# Minibinder design against a chalcone isomerase domain-containing protein

The target is a chalcone isomerase domain-containing protein from Alphaproteobacteria.

Target sequence: MVKFSLRVLTILILTFLGSNATAQTAMIEKFVPEAALVGEARFKVLLFPVYDASLYAPNGNYKKSGPLVLVLNYISDLKKDRIVSTTVKTFKRREMGSSSDIKNWRKIMGEHFSDVQKGDRIMIAFPDTQTVVFSTNGSDPTYVADERFSIAFRDLWLGENIRNKGFQNKLLGLK

Starting minibinder: SDEYIINVKGMTADEIADAIIKVLKKNNLPMKSEEFIRKSAKYAKKIAKKYPEDDLDVIINPKGTLFLSDAYSDEDDE

Every structure and binding outcome here is a computational prediction, and none comes from an experiment.

## The target's L46–F48 loop

In trial 1, T65->G is predicted to leave a much weaker binder. T65, in the binder's third strand, lies against the target's F48, whereas glycine makes no lasting contact. The binder's L66 also lets go of the target's L46, though the binder's Y43 picks it up. Threonine suits a strand and glycine loosens one, so the mutation may cost both packing and local shape. It is dropped.

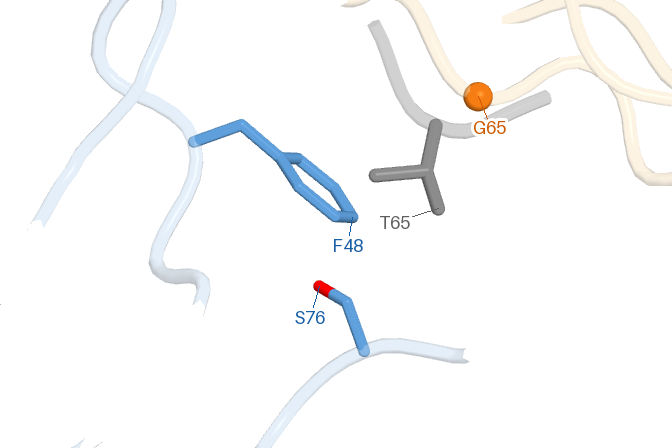
T65->G beside the target's F48 and S76, with the old side chain in gray, the new one in orange and target residues in blue. Each close-up shows one of several predicted models, with close polar atoms joined by dashes; the text goes by what most predictions agree on, which may be fewer bonds.

Trial 2 combines F36->L and S40->I in the binder's second helix and, against the starting design, loses on predicted binding by a wide margin. F36 covers the target's L47 and F48, but leucine holds neither. S40 touches the target's L46 and hydrogen-bonds to its backbone; isoleucine gives up that bond and reaches F48 as well. The binder's L66 and F67 lose the target's L46 and V50, respectively. This trial cannot divide the blame, and neither mutation is kept.

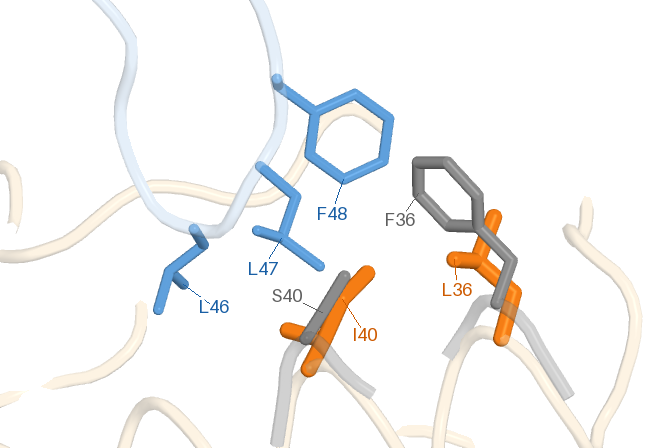
F36->L and S40->I with the target's L46, L47 and F48.

## The target's R93, L46, D77 and T90

Trial 3 makes Y51->L in a binder loop, and the expected effect on affinity is beneficial. Tyrosine rests against the target's R163, while leucine only grazes the target's R93. The binder's D55 gains a salt bridge to the target's K89, and the binder's D54 loses one to R163. A smaller side chain may let the loop settle differently, but this exchange of contacts does not clearly explain the gain. The variant becomes the best design so far.

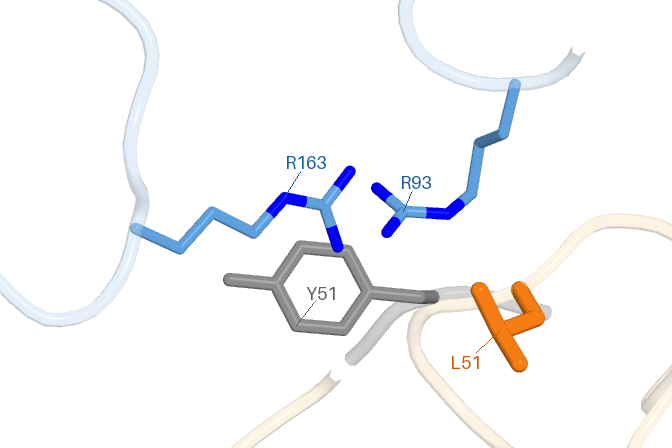
Y51->L near the target's R93 and R163.

With S40->A in place in trial 4, modelled binding is about the same as for the best design so far. Alanine still touches the target's L46 but cannot hydrogen-bond to its backbone. That bond therefore seems dispensable, perhaps because a small, helix-friendly residue fits this spot equally well. The mutation is not carried forward here.

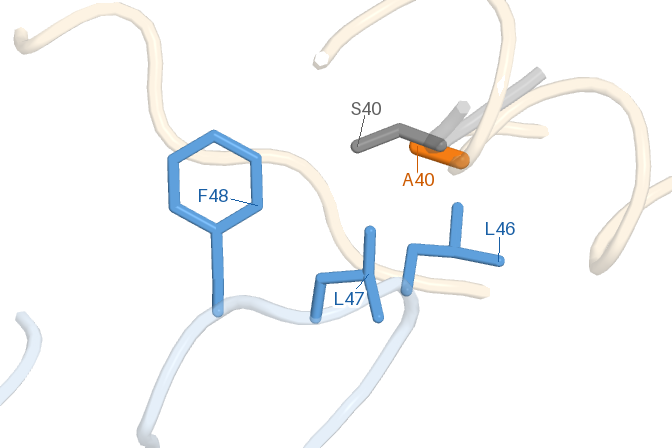
S40->A beside the target's L46, L47 and F48.

In trial 5, predicted affinity for the N61->R variant goes down sharply. N61, in the binder's second strand, hydrogen-bonds to the backbone of the target's D77. With arginine the complex cannot be modelled reliably, so there are no new contacts to interpret. A positive charge might seem suited to an aspartate, but the original bond is to the backbone and probably depends on asparagine's short reach. N61 stays.

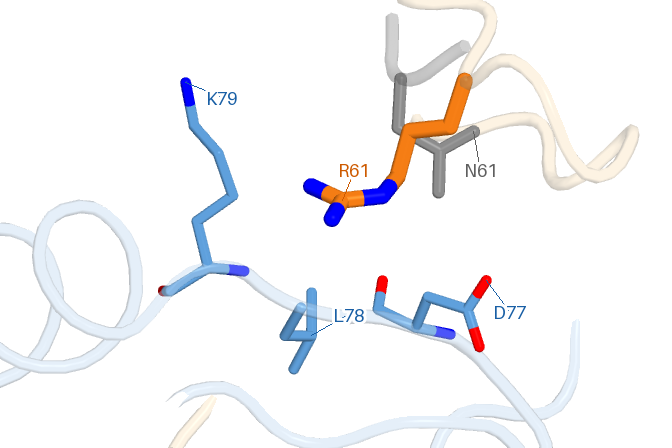
N61->R near the target's D77, L78 and K79.

Trial 6 tests A71->L in the binder's C-terminal loop, which is expected to make no difference to binding. Alanine sits against the target's helical T90 and bonds to it through the binder backbone. Leucine preserves both interactions and adds the target's T86. Other contacts shuffle: the binder's S73 gains a hydrogen bond to the target's K44, for example, while the binder's D74 loses backbone bonds to the target's K44 and N164. There appears to be room for a larger nonpolar group but no net reward, and A71 stays.

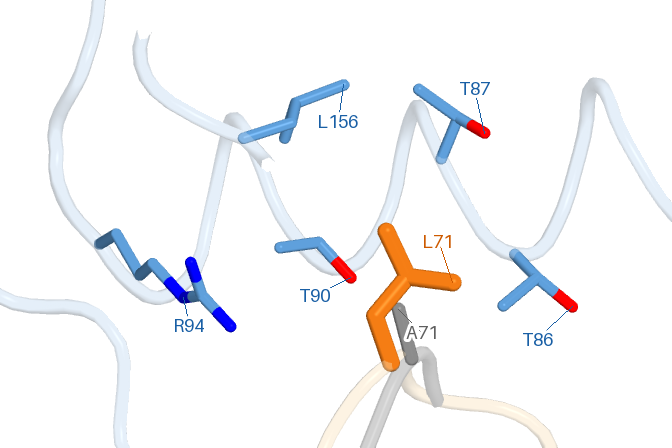
A71->L among the target's T86, T87, T90, R94 and L156.

## The binder's second helix and strands

In trial 7, F36->L on its own is predicted to leave a far weaker binder. Leucine keeps the target's L47 but loses F48. The broad phenylalanine ring apparently spans the two hydrophobic side chains in a way leucine cannot. This mutation could thus account for the loss in trial 2, leaving the effect of S40->I unknown. F36 is retained.

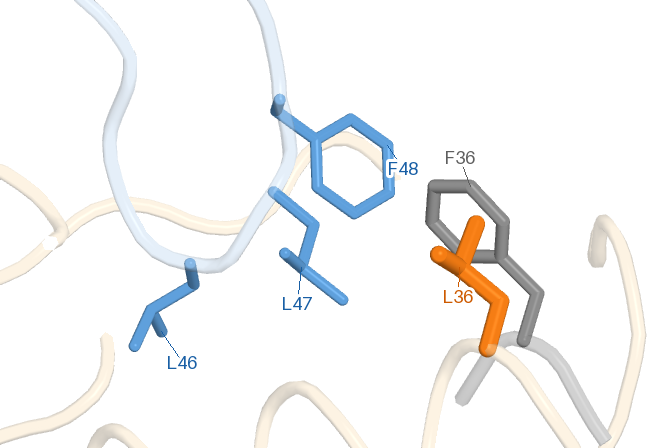
F36->L against the target's L46, L47 and F48.

Trial 8 makes N61->H, which loses heavily on computed binding against the best design so far. Histidine leans on the target's D77 and L78 but lacks asparagine's bond to the D77 backbone. The binder's F67 trades the target's S76 for V45 and R82, and the binder's A71 leaves the target's T90. Together with the arginine result, this suggests that the position needs a compact, precisely placed amide more than extra surface. Histidine is discarded.

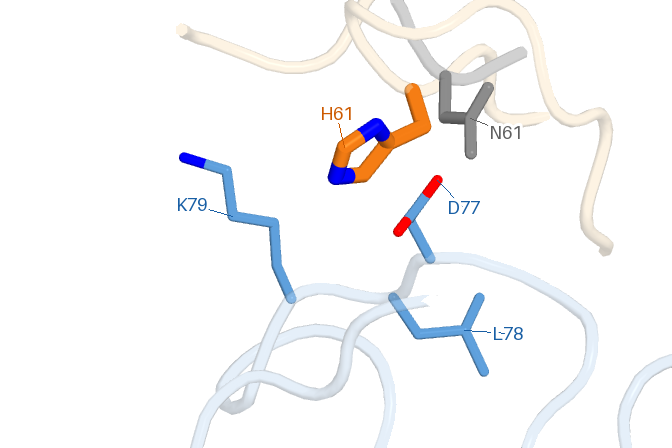
N61->H near the target's D77, L78 and K79.

Trial 9 pairs S40->D with I59->A, and the computed effect on affinity is strongly detrimental. Originally S40 meets the target's L46, and I59, in the second strand, lies against the target's R82. The variant yields no trustworthy binding geometry. Aspartate would put a charge beside a hydrophobic loop, and alanine would remove much of the surface supporting the arginine. Either could be responsible, and both are dropped.

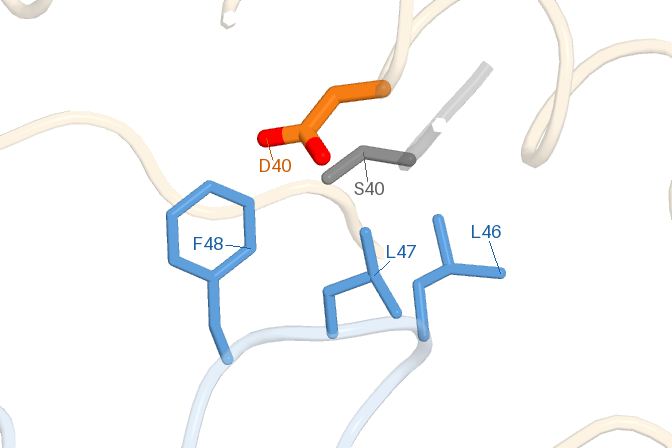
S40->D near the target's L46, L47 and F48.

With F67->K and D76->N in place in trial 10, predicted binding is much weaker than for the best design so far. F67, in the third strand, contacts the target's V50, S76 and L78, while the binder's loop residue D76 forms a salt bridge with the target's K170. The variant's placement is too uncertain to read. Lysine brings charge to a largely nonpolar patch and asparagine removes a charge pair, but their effects cannot be separated. Neither is kept.

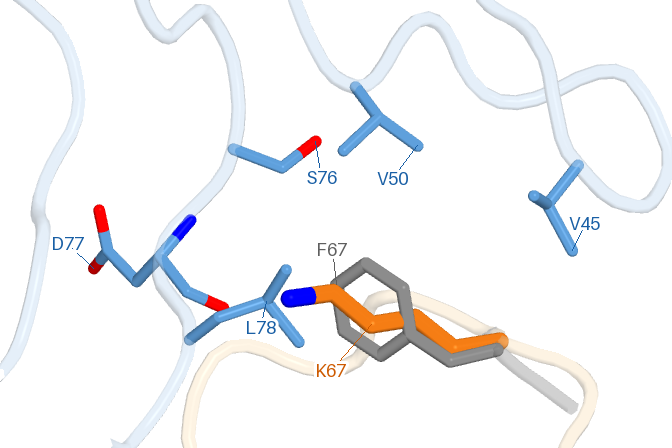
F67->K, with the variant laid onto the earlier design's pose, beside the target's V45, V50, S76, D77 and L78.

In trial 11, predicted affinity for the variant with I5->E and L66->I falls steeply. I5, in the first strand, only brushes the target's R82, and glutamate forms a salt bridge there. L66, in the third strand, touches the target's L46 and F48, but isoleucine keeps only F48. The binder's V58 also loses L46, and the binder's A71 comes off the target's T90. Poorer enclosure of L46 may outweigh the new salt bridge, although glutamate could itself disturb the strand. Both mutations are dropped.

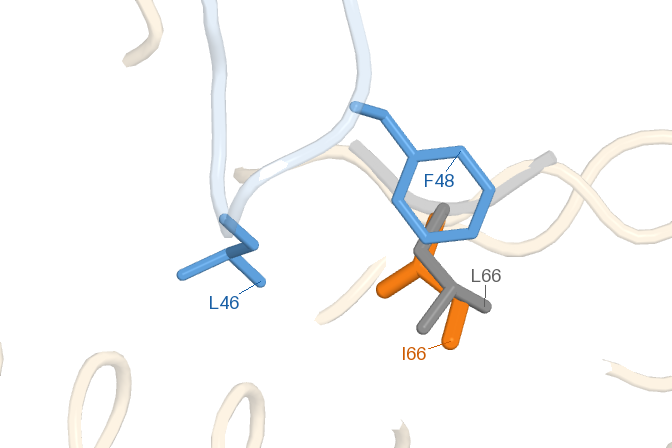
L66->I beside the target's L46 and F48.

Trial 12 makes Y43->L in the second helix, which is predicted to improve binding. Tyrosine touches only the target's L47, whereas leucine reaches both L46 and L47. The binder's K39 loses L47, and the binder's D55 loses a backbone bond to the target's K89. A compact aliphatic side chain seems to nest between the two target leucines well enough to offset these losses. This variant, carrying L43 and L51, is now the best design so far.

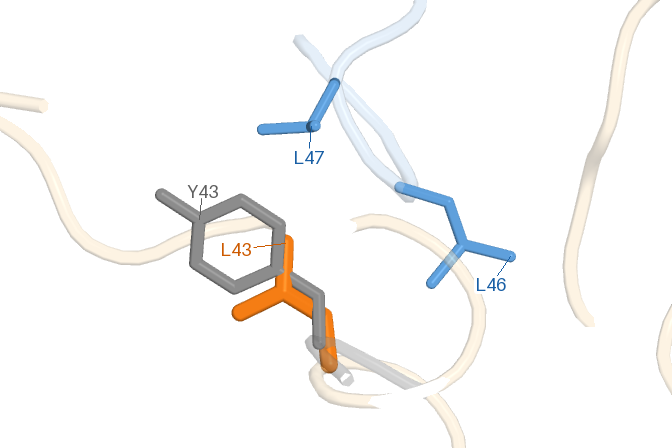
Y43->L against the target's L46 and L47.

## The binder's C-terminal loop

In trial 13, A71->N is expected to leave a much weaker binder. Alanine's packing and backbone bond with the target's T90 disappear, asparagine merely skims the target's K89, and the binder shifts position. The binder's S69 and D70 gain hydrogen bonds to K89, but its E3 loses packing with the target's R82, and its Y72 loses a bond to the target's R163. Since leucine is tolerated here, polarity is a likelier problem than size. A71 stays.

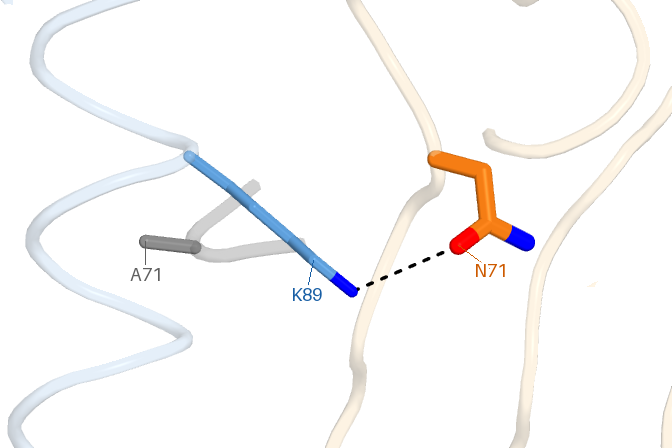
A71->N near the target's K89, with the old binder laid onto the new pose.

Trial 14 combines S40->A with Y72->E and wins on predicted binding against the best design so far. A40 again keeps the target's L46 without the serine's hydrogen bond. Y72 lies against the target's R93 and R163 and hydrogen-bonds to the latter. Glutamate stays against R163, bonds to its backbone and forms a salt bridge with the target's R94. The binder's D70 also gains a salt bridge to R163, while the binder's S73 loses a bond to the target's N164.

An acid suits this cluster of arginines. Because S40->A alone is predicted to be neutral in trial 4, Y72->E is the likelier source of the gain, though it is never tested alone. Both mutations are carried forward.

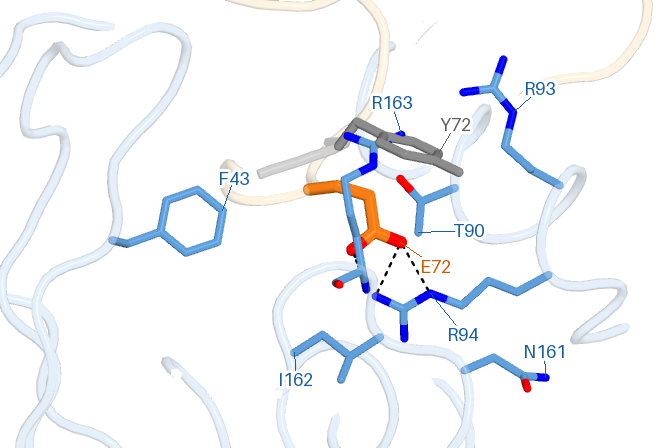
Y72->E among the target's F43, T90, R93, R94, N161, I162 and R163.

Trial 15 makes D74->F, and the expected effect on affinity is detrimental. D74 lies against the target's V45 and L46, hydrogen-bonds to the backbone of L46 and L47, and uses its own backbone to bond with the target's K44 and N164. Phenylalanine gives up all of this and rests on the target's R163, which loses its salt bridge to the binder's D70. A few new contacts nearby do not make up the difference. The carboxylate probably satisfies backbone NH groups in the target's loop, which a phenyl ring cannot do. D74 stays.

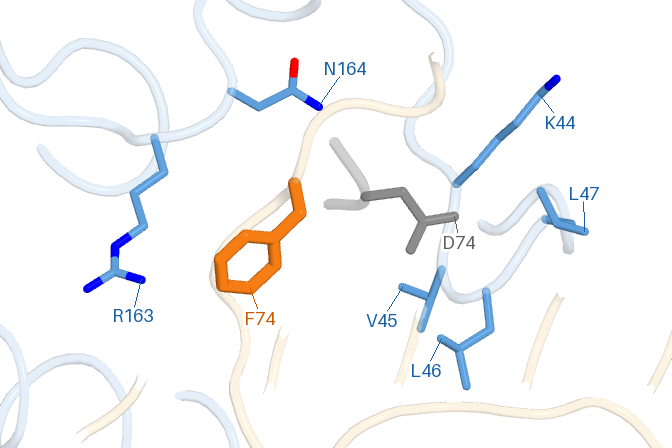
D74->F near the target's K44, V45, L46, L47, R163 and N164.

## The final design

The best design overall comes from trial 14 and carries S40->A, Y43->L, Y51->L and Y72->E. It is predicted to bind far better than the starting design, and its interface is modelled with confidence.

Final sequence: SDEYIINVKGMTADEIADAIIKVLKKNNLPMKSEEFIRKAAKLAKKIAKKLPEDDLDVIINPKGTLFLSDAESDEDDE

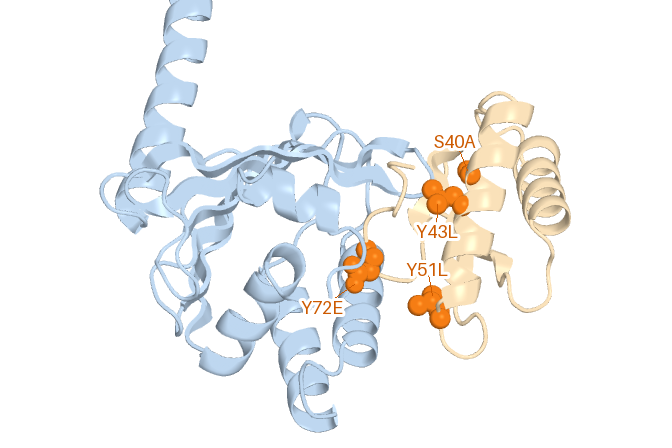
The whole final complex, with the target in pale blue, the binder in pale orange and side chains that differ from the start as orange spheres.

## What this target wants from a binder

The predictions favor close nonpolar packing around the target's L46, L47 and F48. On the binder, that means an aromatic ring at 36, leucine at 43, threonine at 65 and a small alanine or serine at 40. The binder's L66, I59 and F67 are also worth preserving, the last against the target's V50 and L78, although each is changed only alongside another mutation.

They also favor short polar side chains that bond to the target's backbone: the binder's N61 at the target's D77, and the binder's D74 at the target's L46 and L47. Facing the target's K89, R93, R94 and R163, the final design places acids at binder positions 55, 70 and 72, with leucine preferred to tyrosine at 51. Binder position 71, against the target's T90, accepts alanine or leucine.

The changes to avoid, by these predictions, are leucine at binder position 36, glycine at 65, larger side chains at 61, asparagine at 71 and an aromatic ring at 74. Charges at 40 or 67 are suspect on weaker evidence, and a new salt bridge is no assurance of a gain when hydrophobic packing is lost with it.